# Nanobody recognition of a bacterial ABC transporter substrate-binding protein

The target was a bacterial ABC transporter substrate-binding protein, possibly a single domain of it.

Target sequence: MVKKELPVIPFDRSDDLHNLEIIDSADMVLFMAGNQFMAMPEIIAGFQKEYPDINKIYYETLPPGLELKQILVGGAQFRDIILDVFPDIILVP

Starting nanobody, numbered sequentially like the target: QVQLVESGGGLVQPGGSLRLSCAASGFTFSRYIMAWFRQAPGKEREGVSWLARLGGLTTYVDSVKDRFTISRHNANNTVYLQMNMLKPEDTAIYYCAATKSRRGVRIEEYYDYWGQGTQVTVSS

The two are predicted to dock like this:
């Protein structure tokens, strides 16, 4: 495929882009399903045991189909921002 | 100083297999996304496969998915590309590349370090 359009993240999903303000300085990028958000503190604690210098985490809790499309095409658009981040880890059911 | 050196290219028949190696020195693997790119004659260089820094997440372009596997061997600081079920359209120069950027990983201009390339030719 030579050209791909970026998936568009709807404006009302801004709460699914966690810590977006620190994305450029984040130590880790994580994509996960929204129904796993409540496990996030345990997930973070587990990573910090293994990698104690990880402090700033950007993560997404978008629908898994949208997250996978973002990975496959290499980015997504949210308002006037191009989110072309590659996750370190993806957590899907 | 960072160096990337590819090896393992060659001539192989359709349906065959090759394993490319990229020996890395001068940097810490866990700080870089590692990738393979390829350039077929007369075409633009394209990304093939990507290996995330920390969790071992791998991704592939559709044309090689389920045939190619990117991996790393920490003891040797080496990234591999196992290529199975090779097709004539896989003929290209294959490049290993590394970036600290978590953004634009499919864009070759964001890659800081490149190997010299290794030729893979798939022909009967």
């Amino acid at each position: 495929m030579v050209k791909k359009e970026l998936p568009v993240i709807p404006f009302d999903r801004s709460d699914d882009l966690h810590n977006l303000e620190i994305i450029d300085s984040a130590d880790m990028v994580l994509f996960m399903a929204g129904n796993q958000f409540m496990a996030m503190p345990e997930i973070i604690a587990g990573f910090q045991k293994e990698y104690p210098d990880i402090n700033k985490i950007y993560y997404e809790t978008l629908p898994p189909g949208l997250e996978l499309k973002q990975i496959l095409v290499g980015g997504a658009q949210f308002r006037d921002i191009i989110l072309d981040v590659f996750p370190d880890i993806i957590l899907v059911p | 100083q960072v160096q990337l050196v590819e090896s393992g290219g060659g001539l192989v028949q359709p349906g065959g297999s090759l394993r490319l190696s990229c020996a890395a020195s001068g940097f810490t693997f866990s700080r870089y996304i590692m990738a393979w790119f390829r350039q077929a004659p007369g075409k633009e260089r394209e990304g093939v496969s990507w290996l995330a820094r920390l969790g071992g997440l791998t991704t592939y372009v559709d044309s090689v998915k389920d045939r190619f596997t990117i991996s790393r061997h920490n003891a040797n600081n080496t990234v591999y590309l196992q290529m199975n079920m090779l097709k004539p359209e896989d003929t290209a120069i294959y490049y290993c590349a590394a970036t600290k950027s978590r953004r634009g990983v499919r864009i070759e201009e964001y890659y800081d370090y490149w190997g010299q390339g290794t030729q893979v030719t798939v022909s009967s």

All structures and effects on binding reported here came from computation, not experiment.

## 1. Position 106

The first candidate changed Arg106 to Asp in the nanobody's CDR3. The parent, here the starting design, could not be placed reliably on the target, so the arginine had no known partners. The substitution was classified as affinity-reducing in the prediction. The candidate also lacked a dependable placement, and the cost of reversing the charge could not be traced to any contact.

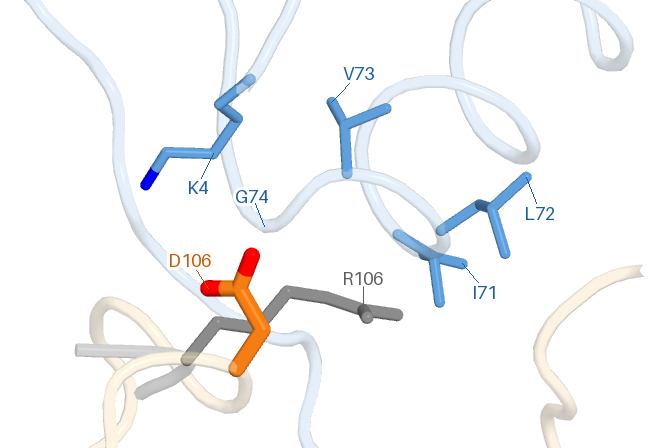
Arg106 to Asp near target Lys4 and Ile71 to Gly74, with the old side chain gray, the new one orange and target residues blue. In every panel, a dashed line is a polar contact in that particular model; only those that persist from model to model count as bonds in the text.

## 2. Positions 33, 54 and 103

This candidate combined Ile33 to Asn in CDR1, Leu54 to Asp in CDR2 and Arg103 to Ser in CDR3, none with established contacts. The bottom line was poorer predicted binding. Two hydrophobic side chains and a positive charge had gone together, and with no settled binding mode, their effects could not be separated.

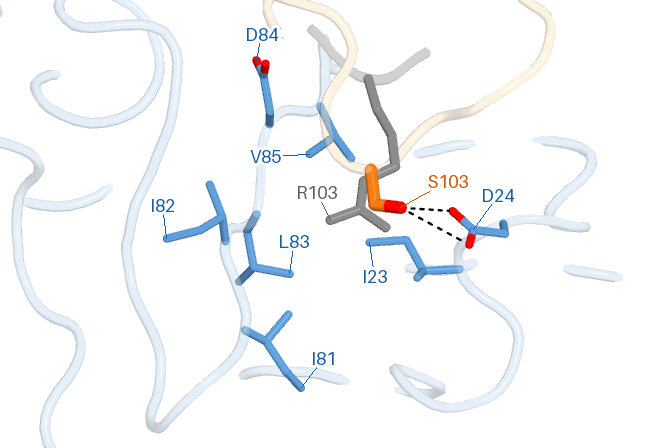
Arg103 to Ser, with target Ile23, Asp24 and Ile81 to Val85.

## 3. Positions 51, 55 and 57

Three CDR2 residues with unknown partners were changed: Leu51 to Phe, Gly55 to Arg and Leu57 to Ile. Following these substitutions, the target was expected to be bound less well than by the parent. The orientation remained uncertain. Replacing glycine restricts a loop's backbone, but either of the other changes could equally have been responsible.

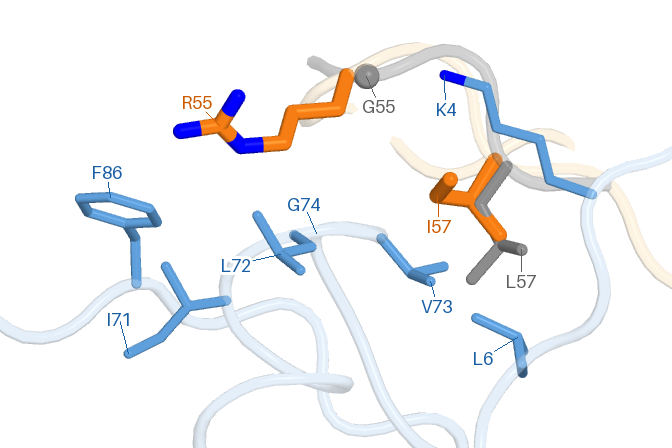
Leu57 to Ile and Gly55 to Arg, with the parent overlaid on the new pose near target Ile71 to Gly74 and Phe86.

## 4. Positions 51, 102 and 103

Leu51 to Val in CDR2 accompanied Arg102 to Thr and Arg103 to Asp in CDR3, all at sites without assigned contacts. This variant probably bound the target worse, according to the model. No trustworthy complex emerged. The loss of positive charge may have suited this acidic target poorly, although no substitution was isolated.

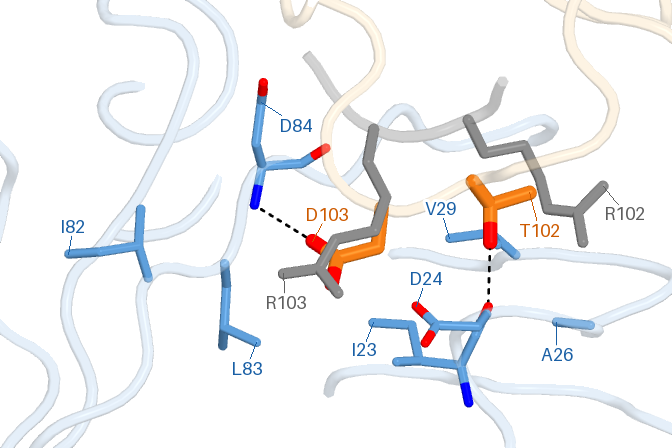
Arg102 to Thr and Arg103 to Asp, with target Ile23, Asp24, Ala26 and Asp84.

## 5. Position 104

The substitution was Gly104 to Leu, at a CDR3 residue whose surroundings were undefined. The prediction classed it as affinity-reducing. There were no reliable contacts to explain this, though the loop may have needed glycine's flexibility or lacked room for a branched side chain.

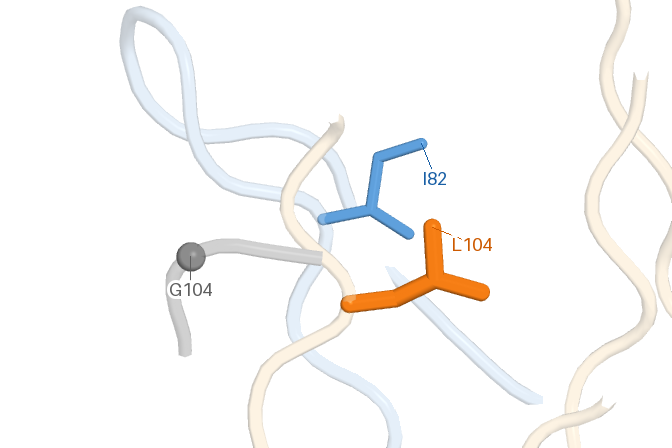
Gly104 to Leu near target Ile82, with the parent superimposed on the new pose.

## 6. Positions 31, 55 and 106

This candidate carried Arg31 to Leu in CDR1, Gly55 to Arg in CDR2 and Arg106 to Lys in CDR3. What the original residues touched was unknown. The net result was poorer computed binding, again without a credible placement. Gly55 to Arg had now appeared in two unfavorable combinations, which cast suspicion on it without establishing its effect.

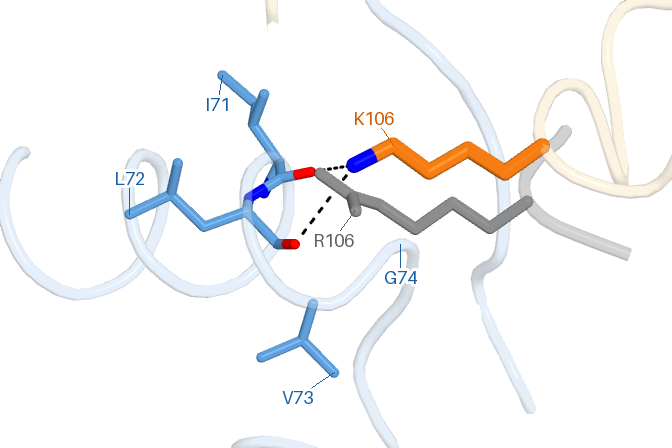
Arg106 to Lys beside target Ile71, Leu72, Val73 and Gly74.

## 7. Positions 31, 52 and 57

Arg31 to Lys in CDR1 was joined by Ala52 to Leu and Leu57 to Ile in CDR2, none with identifiable partners. After these changes, the target was predicted to be held less well than by the parent. The complex stayed unresolved. Ala52 to Leu added the most bulk, but even conservative exchanges like the other two alter side-chain shape.

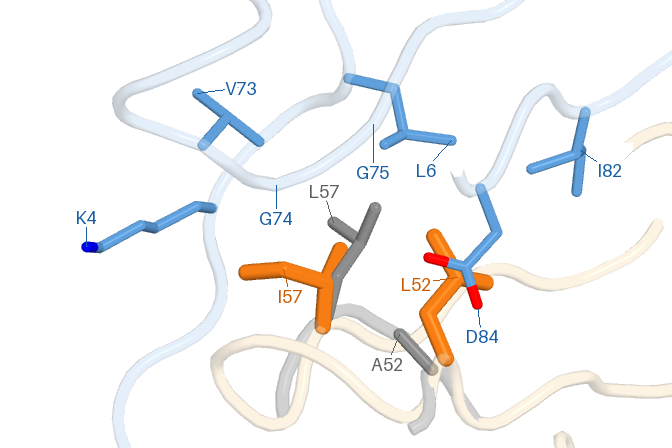
Leu57 to Ile and Ala52 to Leu, with the parent overlaid on the new pose near target Val73, Gly74, Ile82 and Asp84.

## 8. Position 51

Leu51 to Arg was tested alone, at a CDR2 site with no assignable contacts. In the model, this variant bound about equally well, and the parent was retained. Tolerance of so different a side chain suggested that the position contributed little, a weak inference while neither design had a defined orientation.

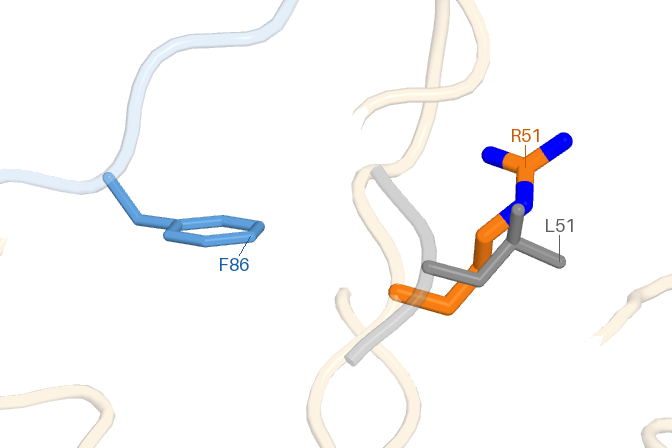
Leu51 to Arg, shown with target Phe86.

## 9. Position 106

Arg106 to Val changed the CDR3 arginine, whose partners remained unknown. Its computed classification was affinity-reducing, and no reliable complex was obtained. Since both aspartate and valine had fared worse as single substitutions, arginine's length, charge or hydrogen-bond donors probably mattered here.

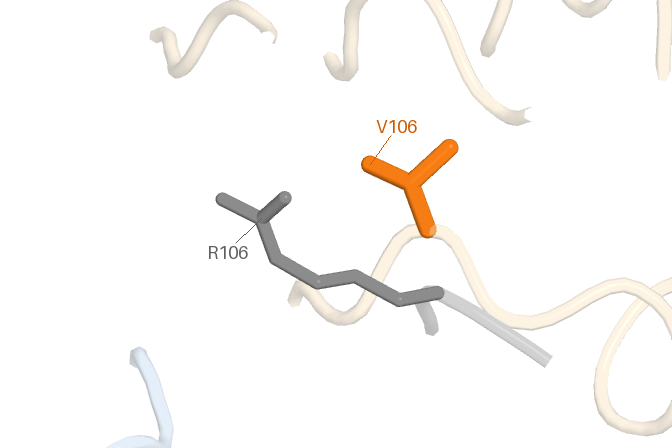
Arg106 to Val, with the parent laid onto the new pose and no target residue near enough to draw.

## 10. Position 31

The next candidate changed Arg31 to His in CDR1, where no contacts had been established. On balance, predicted binding was essentially unaffected, and the parent stayed. The placement was still doubtful, so this result said little about what the position would need in a well-defined interface.

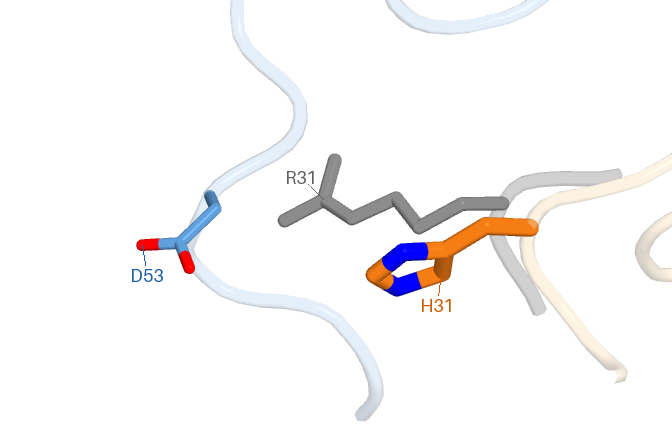
Arg31 to His, shown with target Asp53.

## 11. Positions 102, 103 and 105

Arg102 to Tyr, Arg103 to Leu and Val105 to Gly altered three CDR3 residues without known partners. Following these substitutions, the target was expected to be bound worse than by the parent. No convincing binding mode appeared, and the three contributions could not be told apart.

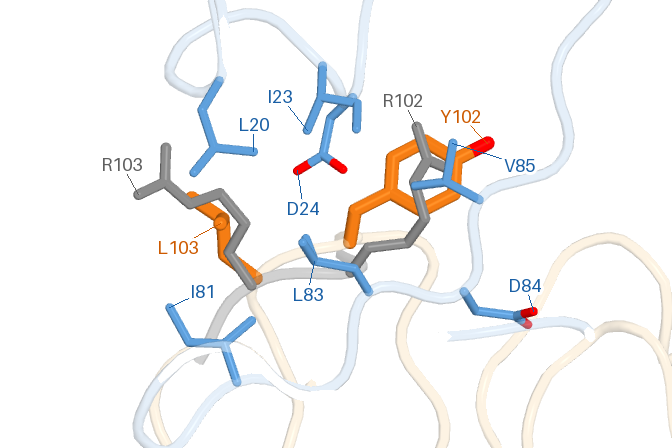
Arg102 to Tyr and Arg103 to Leu, with the parent overlaid on the new pose near target Ile23, Asp24, Asp84 and Val85.

## 12. Position 102

Arg102 to Tyr was tested alone, at a CDR3 site still without defined contacts. This variant was predicted to bind the target far better, and it became the parent.

A credible complex now appeared. Tyr102 lay against target Ile23, Ala26, Val29 and Val85 and hydrogen-bonded to the backbone of Ile23, Ser25 and Ala26, while its own main chain paired with that of target Phe86. Tyrosine probably suited this site because its ring could cover nonpolar surface while its hydroxyl engaged exposed backbone. In candidate 11, the changes at positions 103 and 105, singly or together, had evidently masked this benefit.

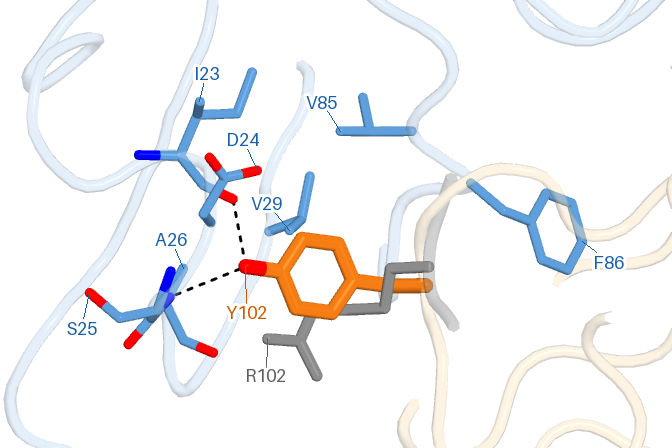
Arg102 to Tyr among target Ile23 to Ala26, Val29, Val85 and Phe86.

## 13. Positions 53, 100 and 110

This candidate combined Arg53 to Ser in CDR2 with Lys100 to Arg and Tyr110 to Asn in CDR3. Arg53 had formed a salt bridge with target Asp88 and a hydrogen bond to the backbone of target Asp27; the other two had no persistent contacts. The prediction classed the set as affinity-enhancing, and it became the parent.

Ser53 hydrogen-bonded to Asp88, while Arg100 and Asn110 made no lasting contact. Elsewhere, binder Ser30 gained a hydrogen bond to target Tyr51, and the backbone of binder Leu54 gained one to Asp88. Binder Leu57 took over from Thr59 against target Ile71, and Tyr102 lost its bonds to target Ile23 and Ser25. The smaller serine may have let CDR2 settle closer around Asp88, but no variant isolated its contribution.

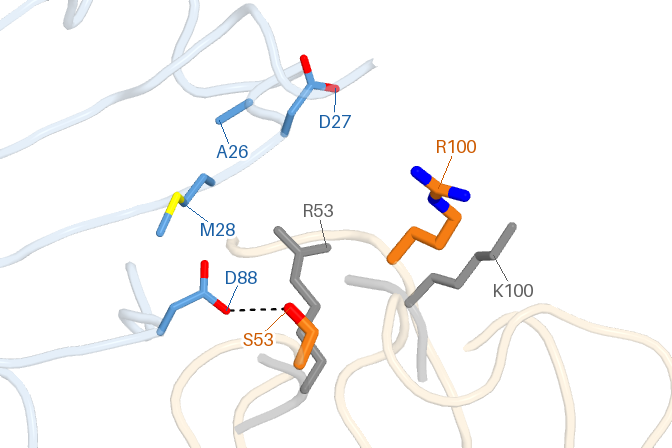
Arg53 to Ser and Lys100 to Arg, with target Ala26, Asp27, Met28 and Asp88.

## 14. Position 99

Thr99 to Lys changed a residue near the base of CDR3 that had no consistent contact with the target. The upshot was far poorer predicted binding. The complex could no longer be placed reliably. Direct contacts did not explain this; a long, charged side chain may have disturbed the loop presenting Tyr102.

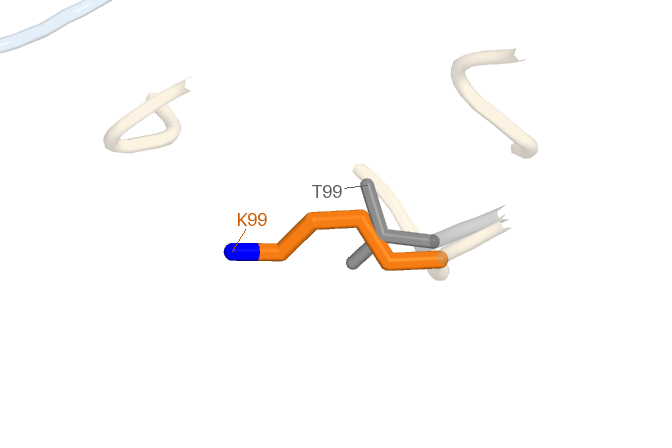
Thr99 to Lys, with the variant laid onto the parent's pose and no target residue within drawing range.

## 15. Positions 56, 103 and 106

The substitutions were Gly56 to Asn in CDR2, and Arg103 to Lys and Arg106 to Ile in CDR3. Gly56 had only grazed target Asp88. Arg103 had formed salt bridges with target Asp24 and Asp84, rested on Ile23 and hydrogen-bonded to the Ile82 backbone. Arg106 had bonded to the backbone of target Leu72 and Val73 and lain against Gly74, despite the nearby positive charge of Lys3.

With these changes, the target was expected to be bound far worse than by the parent. The defined binding mode vanished. Lysine keeps the charge but lacks arginine's broad array of donors, and isoleucine's side chain has none. Either loss was a plausible cause, as was replacing the glycine.

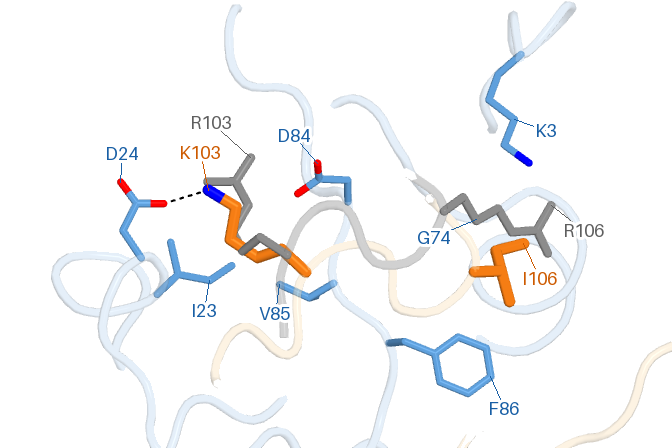
Arg103 to Lys and Arg106 to Ile, with target Lys3, Ile23, Asp24, Gly74 and Asp84.

## 16. Position 57

Leu57 to Tyr changed a CDR2 residue that had nestled against target Ile71, Phe86 and Pro87. This variant probably bound far worse, by the model's estimate.

Tyr57 kept those partners and also reached target Ile90. However, binder Ser30 and Arg31 lost contact with target Tyr51, and binder Leu54 left target Phe47. The larger ring may have tilted the nanobody, gaining locally at the expense of the other side of the interface.

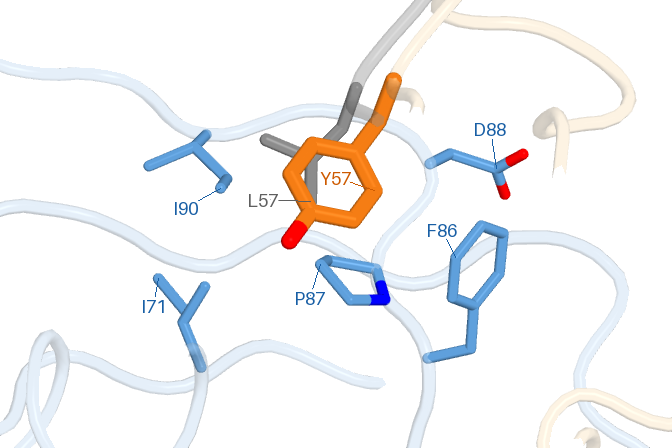
Leu57 to Tyr, with target Ile71, Phe86, Pro87, Asp88 and Ile90.

## What the predictions favored

Candidate 13 was the best overall, carrying Arg53 to Ser, Lys100 to Arg, Arg102 to Tyr and Tyr110 to Asn. Its predicted binding far exceeded that of the start, although its interface was modelled with only moderate confidence.

Final sequence: QVQLVESGGGLVQPGGSLRLSCAASGFTFSRYIMAWFRQAPGKEREGVSWLASLGGLTTYVDSVKDRFTISRHNANNTVYLQMNMLKPEDTAIYYCAATRSYRGVRIEENYDYWGQGTQVTVSS

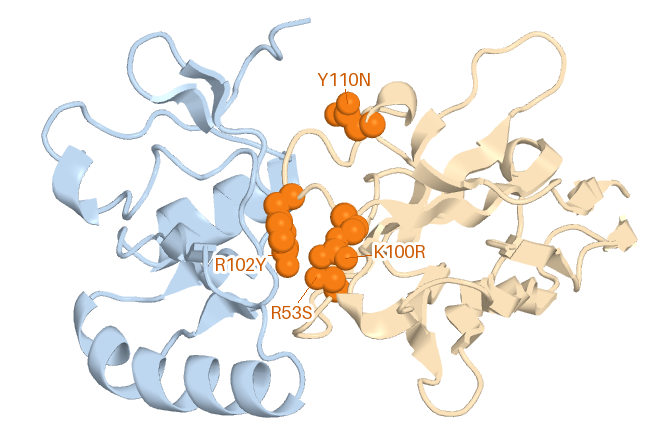
The final complex, with the target pale blue, the binder pale orange and side chains differing from the start as orange spheres.

The modelled interface centered on the target loop from Asp84 to Asp88. Binder Ile33, Trp50, Ala52, Leu57, Thr59 and Val105 gathered around target Phe86, while Gly104, Tyr102 and Gly55 made main-chain hydrogen bonds with target Asp84, Phe86 and Asp88, respectively.

The predictions most clearly favored tyrosine at binder position 102, which finally lay along target Ala26 to Val29 and hydrogen-bonded to Asp88 and the Asp27 backbone. They also supported arginine at 106 for the backbone of target Leu72 and Val73, glycine at 104 and leucine at 57. Less directly, they favored arginine at 103 for target Asp24 and Asp84, and a small hydrogen-bonding residue at 53 for Asp88. At the interface's other end, binder Leu54 covered target Met28, Phe47 and Tyr51, Ser30 bonded to Tyr51, and Arg31 paired with target Asp53.

The predictions argued against lysine at binder position 99, tyrosine at 57, leucine at 104 and aspartate or valine at 106. Overall, they favored compact nonpolar side chains around target Phe86, arginines beside it, and loops able to approach the target's backbone closely.